The target is a tRNA/rRNA methyltransferase from Pasteurellaceae, possibly a single domain of it: MYHVVDNDELSLVSGTEHHGGICMLVKRQRPFTLQGYLDIPREEDCLVLLDSVNNAQNIGGVLRTCAFYGVKNVVTNNADKLYSAAAMRVAEGGAEYIRLLECLEIESALQQLRQRGYQVVHIAQGKEGIALNSLQLNKKVAFLFSEADTLDLYEKQDVNVRLSLSNPLKNGLNIAVNSGILLAKWYFSK

The starting design is a 63-residue minibinder: MKEGYEIRFVFSLEEFNFDKYEIDEVYLDPSTSLGRELLERLRELERKGIPVTFTREQILPKR

A model of the two together, with the target as the first chain:
């Protein structure tokens, strides 16, 4: 069934002004879990994990980037935040090509991935880590993106990639831009 | 909000995966170009006596 409405009615029904002129009421789908996903062994895979990513621009940008490069599975412990109207608008339909894999804690998700042979890749702070042009990605890789540093999630077998360069811009690039850099590296290295 | 349901937003008729969802209700604003485009396609289906089921095939007839 469909309803012809004006902008005010659409904002009321959807709970946002970021609706774009069409919204749909759909049956809630059963969530996928990371554990269930990992029960099927794979020889090649690419996952993205979002840790402490709360900004809708960053969420939507990363999801759009994943969809663009064909990374279909994103791990999160906060699915409601990722599917916010503001994040979905930034993703511009890209989120429809992403499957969220739920976990309770990012730290335990990383342990499950390490146990299954995934190379966990962090973005280094400052001058630490492996230069991007020296990075070699395994067949099974999991990229960790965060609005915070990930030092407390790091383990010795993980890879820490330096994206910083010699310049005055000490805070580096936006997380969505960094996701584009790393997913391009993955896409063109396979 | 109806229990067991959630809202999805359409920002591109061509990129949106209508077939992914069990769609209950659709709300469109024909004052927007996107809402007008969708409404025109739905009215075409209705003129032909075709039940509207919101599949990608119905929404993207070029396929």
């Amino acid at each position: 069934m469909y309803h012809v409405v004006d902008n005010d009615e659409l904002s009321l029904v959807s709970g946002t002004e970021h609706h774009g002129g069409i919204c749909m009421l759909v049956k809630r789908q059963r969530p996928f879990t990371l554990q269930g996903y990992l029960d099927i062994p794979r020889e090649e895979d690419c996952l993205v994990l979002l840790d402490s990513v709360n900004n809708a621009q960053n969420i939507g940008g990363v999801l759009r980037t994943c969809a663009f490069y064909g990374v279909k599975n994103v791990v999160t412990n906060n699915a409601d935040k990722l599917y916010s109207a503001a994040a979905m608008r930034v993703a511009e339909g890209g989120a429809e090509y992403i499957r969220l894999l739920e976990c309770l804690e990012i730290e335990s998700a990383l342990q499950q991935l390490r146990q299954r042979g995934y190379q966990v890749v962090h973005i280094a702070q400052g001058k630490e880590g492996i230069a991007l042009n020296s990075l070699q990605l395994n067949k099974k890789v999991a990229f960790l993106f965060s609005e915070a540093d990930t030092l407390d999630l790091y383990e010795k077998q993980d890879v820490n990639v330096r994206l910083s360069l010699s310049n005055p811009l000490k805070n580096g690039l936006n997380i969505a831009v960094n996701s584009g850099i790393l997913l391009a590296k993955w896409y063109f290295s396979k | 909000m109806k229990e067991g349901y959630e809202i999805r937003f359409v920002f591109s008729l061509e990129e949106f995966n209508f077939d992914k969802y069990e769609i209950d209700e659709v709300y469109l604003d024909p004052s927007t170009s996107l809402g007008r485009e969708l409404l025109e396609r739905l009215r075409e289906l209705e003129r032909k006596g075709i039940p509207v089921t919101f599949t990608r095939e119905q929404i993207l007839p070029k396929r």

The site centers on two target strands, Met1 to Val4 and Ile22 to Lys27, which pair with the binder's strands through backbone hydrogen bonds. Flanking them are the target's loop around His19 and a patch carrying its Glu92 and Glu96. All structures and outcomes here are computed predictions, not laboratory measurements.

Each round makes replacements in the template, the best design so far. Residues belong to the binder unless marked as the target's.

## Round 1: E22S/L42M

Glu22 shares a backbone hydrogen bond with target Lys27, and Leu42 rests against target Tyr2. True or false: E22S/L42M would favor binding.

Result: False; predicted binding is about the same, and the template stays. Both contacts survive, probably because serine offers the same backbone and methionine remains hydrophobic.

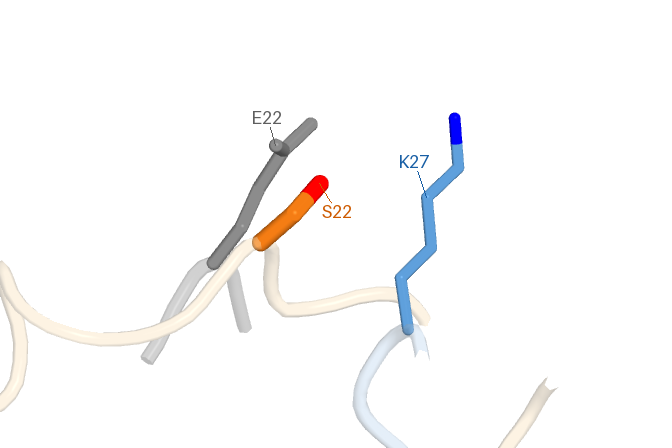
E22S beside target Lys27, with the old side chain gray, the new one orange and target residues blue. The close-ups each come from a single predicted structure, whose polar contacts are dashed; the description keeps to bonds found in a majority of the models.

## Round 2: F9L/E15D

Phe9 nestles among target Ser14, Thr16, His19, Cys23 and Ala85, while Glu15 forms a salt bridge with target Arg64. Does F9L/E15D cost us anything in binding?

Result: No cost; predicted binding holds, and the template stays. Leucine loses target Ser14 and Thr16, and aspartate trades the bridge for contact with target Gly93. The lost contacts appear dispensable.

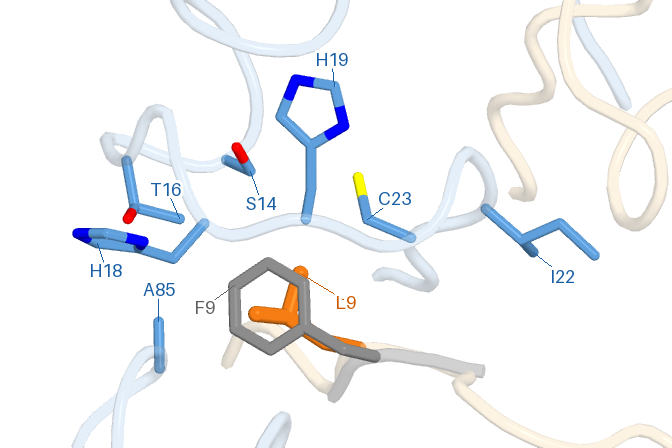
F9L near target Ser14, His19 and Ala85.

## Round 3: D29N/L45A

Loop residue Asp29 hydrogen-bonds to the backbones of target Asn7 and Gly21. Helical Leu45 makes no consistent contact. Might D29N/L45A be expected to bind more poorly?

Result: No; predicted binding is similar, so neither replacement is kept. Asn29 retains the bond to target Gly21 but loses the other, which seemingly adds little.

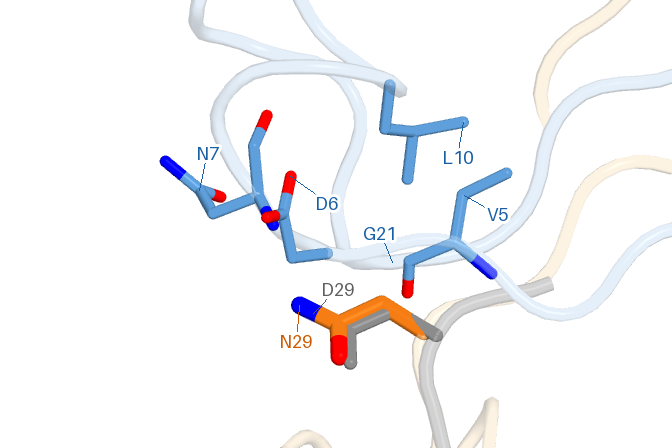
D29N near target Asp6, Asn7 and Gly21.

## Round 4: V26A/L28N

Val26 and Leu28 pair with the target's N-terminal strand. Valine touches target Tyr2 and Met24, and leucine touches target Val4. Is binding better after V26A/L28N, or not?

Result: Not. It is predicted to be far worse, and both are dropped. No reliable bound arrangement emerges. Shrinking one side chain and making the other polar may remove hydrophobic support for the paired strands.

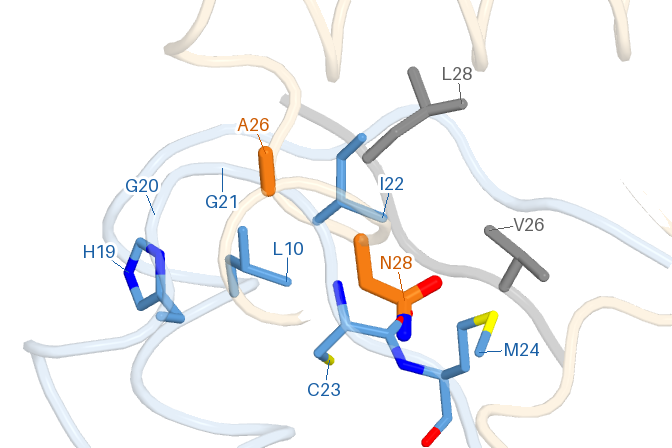
V26A/L28N laid onto the template's pose, near target Leu10 and His19 through Met24.

## Round 5: F9D/Y21W

Phe9 lies against the target's His19 loop, and Tyr21 touches target Val26 and Glu96. Is complex formation favored or disfavored by F9D/Y21W?

Result: Neither; modelled binding is much the same, and the template stays. Asp9 swaps the ring's packing for a hydrogen bond to target Ser14, while Trp21 keeps tyrosine's partners and adds target Gln29. Position 9 may be tolerant, or the changes may offset each other.

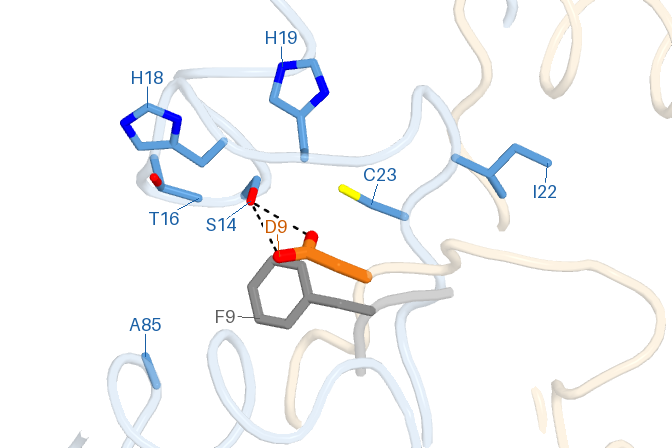
F9D near target Ser14, Thr16 and His19.

## Round 6: F9Y/V26T

Phe9 touches target Ser14 and its neighbors, and Val26 meets target Tyr2 and Met24. Does F9Y/V26T make the association less stable?

Result: No, predicted stability is about the same, leaving the template unchanged. Tyr9 hydrogen-bonds to the backbone of target Ser14. Thr26 preserves valine's contacts, plausibly because it shares the branched shape that suits strands.

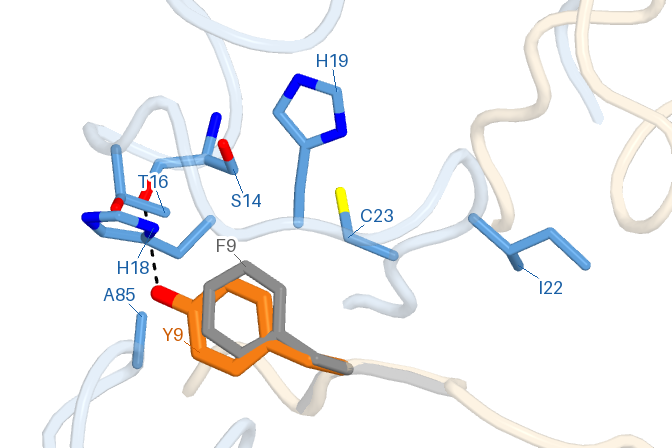
F9Y near target Ser14, His19 and Ala85.

## Round 7: E15K/F16M

In the loop between the binder's strands, Glu15 pairs with target Arg64, and Phe16 leans on target Met24 and Glu96. True or false: E15K/F16M would favor binding.

Result: True. Predicted binding improves, and this becomes the template. Lys15 gives up the salt bridge, hydrogen-bonds to the backbone of target Glu92 and touches target Gly93. Met16 keeps only target Glu96. A positive charge may suit this acidic patch, though neither replacement is tested alone.

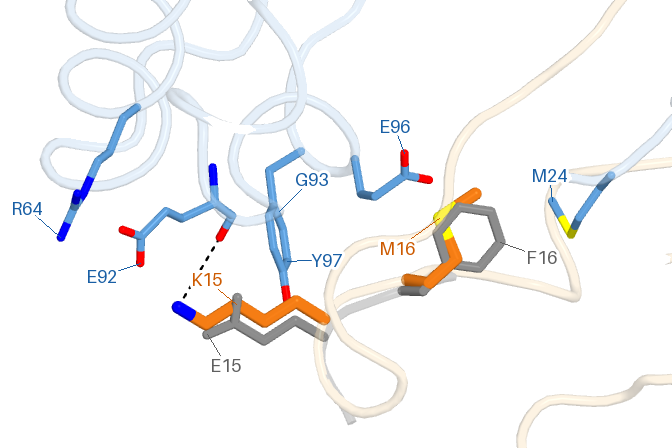
E15K/F16M near target Met24, Arg64, Glu92 and Glu96.

## Round 8: E6D/T32Y

Strand residue Glu6 forms a salt bridge with target Arg28, and loop residue Thr32 touches target Gly21. Does E6D/T32Y cost us anything in binding?

Result: No, it gains predicted binding, and both join the template. Asp6 keeps the bridge, while Tyr32 hydrogen-bonds to target Asn7 and covers target His19, Gly20 and Gly21. Glycines leave backbone accessible to a flat ring, which may explain the gain, although Asp6 could contribute.

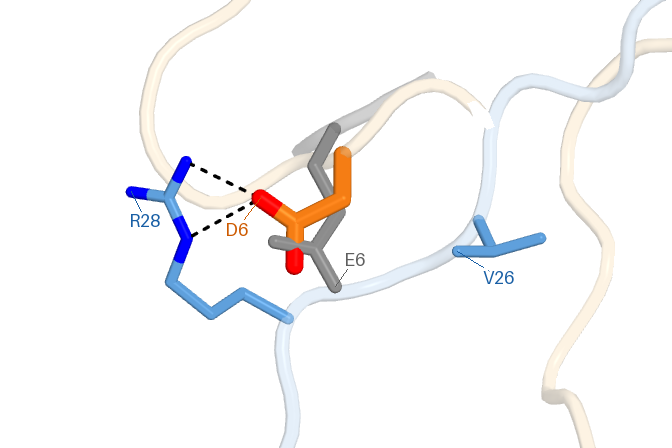
E6D beside target Val26 and Arg28.

## Round 9: F9P/F11Y

Phe9 and Phe11 both touch target His19 and Ala85, and Phe11 also reaches target Met88 and Arg89. Might F9P/F11Y be expected to bind more poorly?

Result: Yes, far poorer binding is expected, so the template stays. Tyr11 adds hydrogen bonds to the target backbone, but Pro9 retains only target Ala85. Since position 9 has accepted lost packing before, the likelier problem is proline distorting the strand. Tyr11 may share the blame.

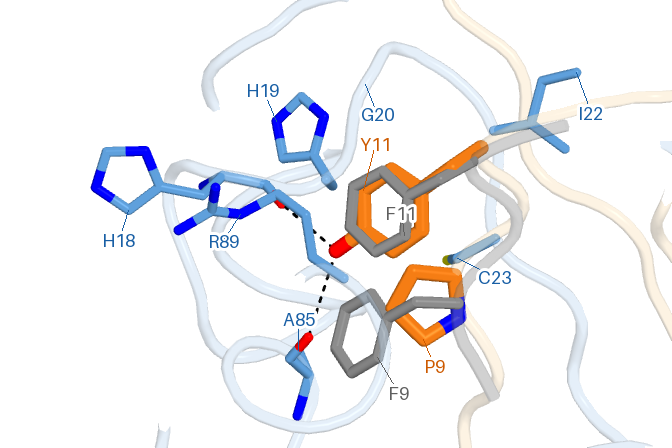
F9P/F11Y near target His18, His19, Ala85 and Arg89.

## Round 10: K15R/M16Y

In the current template, Lys15 forms a salt bridge with target Glu92, and Met16 touches target Glu96. Is binding better after K15R/M16Y, or not?

Result: Better, yes, in the prediction, and both are carried forward. Arg15 keeps the bridge and lies against target Glu92, while Tyr16 regains target Met24. The added packing may outweigh repulsion between Arg15 and nearby target Arg64.

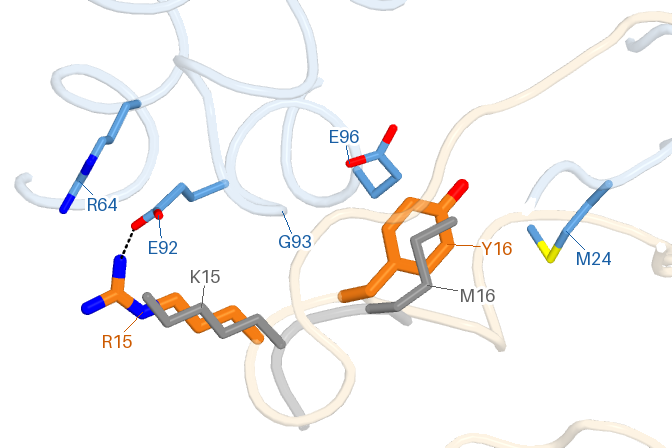
K15R/M16Y near target Met24, Arg64, Glu92 and Glu96.

## Round 11: R8A/L39E

Arg8 pairs with the backbone of target Met24 and touches target Val26 and Tyr83. From the helix, Leu39 meets target Tyr2 and Val4. Is complex formation favored or disfavored by R8A/L39E?

Result: Strongly disfavored in the prediction; the template stays. The variant has no dependable placement on the target. A charge in a hydrophobic contact is a plausible cause, as is losing arginine's long side chain.

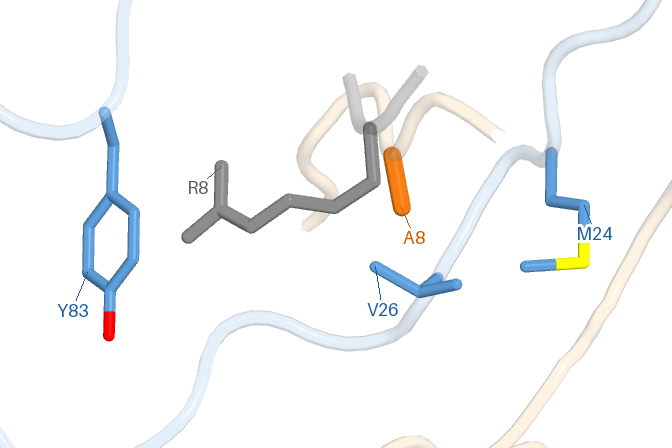
R8A near target Met24, Val26 and Tyr83.

## Round 12: Y21K/Y27G

Tyr21 touches target Val26 and Gln29, while Tyr27 spans target His3, Val5, Val13 and Cys23. Does Y21K/Y27G make the association less stable?

Result: Yes, it is predicted to be far less stable, and neither is kept. The bound structure is too uncertain to show contacts. Glycine removes a ring linking both target strands and probably loosens its own strand, though Lys21 may also hurt.

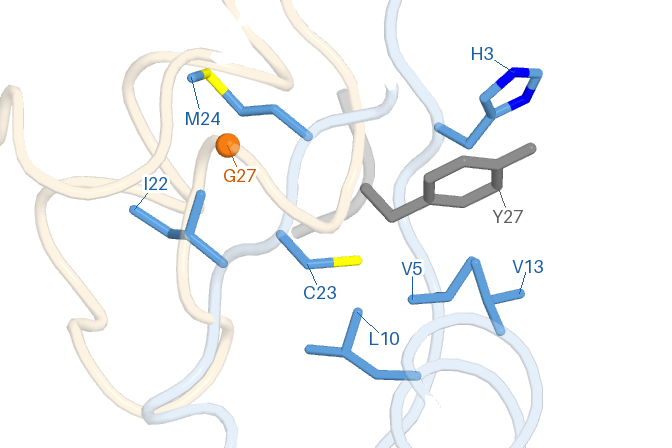
Y27G laid onto the template's pose, near target His3, Val5, Val13 and Cys23.

## Round 13: G4Y/R43K

Gly4 shares a backbone hydrogen bond with target Arg28, and helical Arg43 hydrogen-bonds to target Tyr2. True or false: G4Y/R43K would favor binding.

Result: False; it is predicted to disfavor binding greatly, and the template stays. Tyr4 keeps the backbone bond, while Lys43 only grazes target Tyr2. Losing arginine's bond or glycine's flexibility may matter, but the contacts do not explain so large a drop.

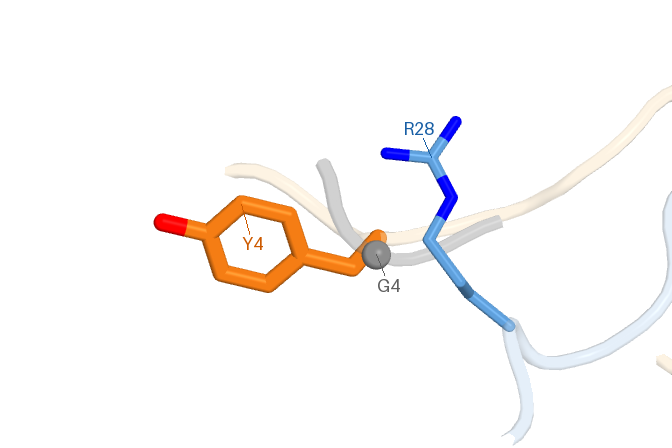
G4Y beside target Arg28.

## Round 14: F18Y/D29E

Phe18 rests on target Met24, while Asp29 touches target Val5 and Asp6 and bonds to the backbone of target Asn7. Does F18Y/D29E cost us anything in binding?

Result: Yes, much predicted binding is lost, and both are dropped. Tyr18 makes no lasting contact, Glu29 loses the bond to target Asn7, and Tyr32 stops packing there. Asn29 lost that bond harmlessly, so glutamate's length or the hydroxyl at position 18 seems a likelier cause.

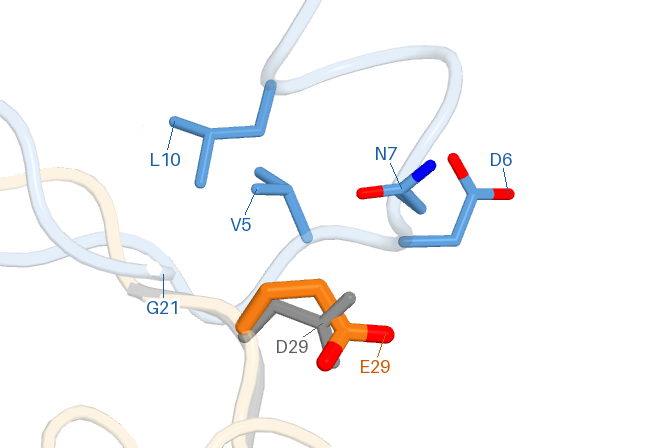
D29E near target Val5, Asp6, Asn7 and Gly21.

## Round 15: F9L/L42Q

Phe9 sits against the target's His19 loop, and Leu42 against target Tyr2. Might F9L/L42Q be expected to bind more poorly?

Result: Yes, far poorer binding is expected, and the template stays. Leu9 keeps target His19, Cys23 and Ala85, and Gln42 still touches target Tyr2. Leu9 and Met42 were each tolerated in variants of the starting design, so suspicion falls on glutamine's polarity, although the template has since changed.

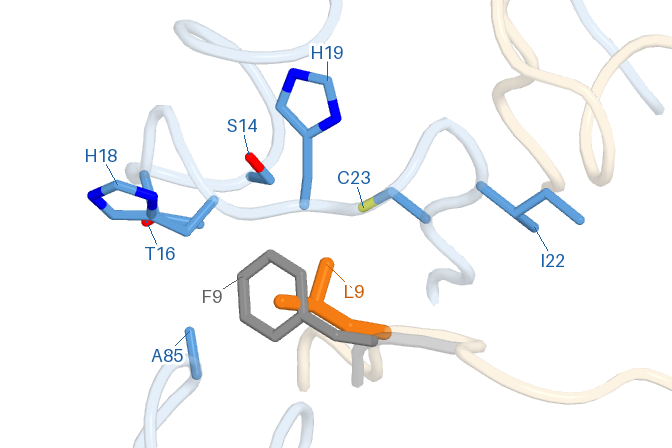
F9L near target His19, Cys23 and Ala85.

## What this target wants

The best design comes from round 10, carries E6D/E15R/F16Y/T32Y, and is predicted to bind far better than the start: MKEGYDIRFVFSLERYNFDKYEIDEVYLDPSYSLGRELLERLRELERKGIPVTFTREQILPKR

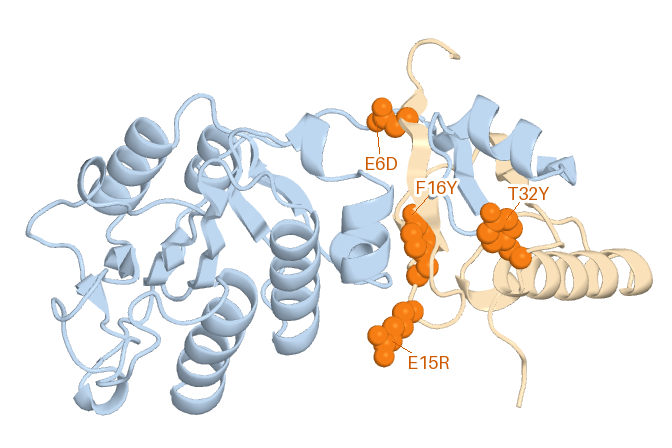
The final complex, with the target pale blue, the binder pale orange and the E6D/E15R/F16Y/T32Y side chains as orange spheres.

The predictions favor intact strand pairing around binder positions 4 to 8 and 22 to 29, backed by hydrophobic side chains. That means a branched residue at 26, the ring of Tyr27, and nonpolar residues at 28, 39 and 42 to cover target Tyr2 and Val4.

At the edges, they favor a positive residue at 15 near target Glu92, tyrosine at 16 against target Met24 and Glu96, and tyrosine at 32 over the target's glycines. Either acidic residue at 6 reaches target Arg28, and position 9 accepts varied side chains.

They argue against proline or glycine within the strands, and against polar replacements for those leucines. Gly4, Arg8, Phe18 and Arg43 are safest left alone, and position 29 kept short. Because every replacement came paired with another, these single-position preferences remain inferences.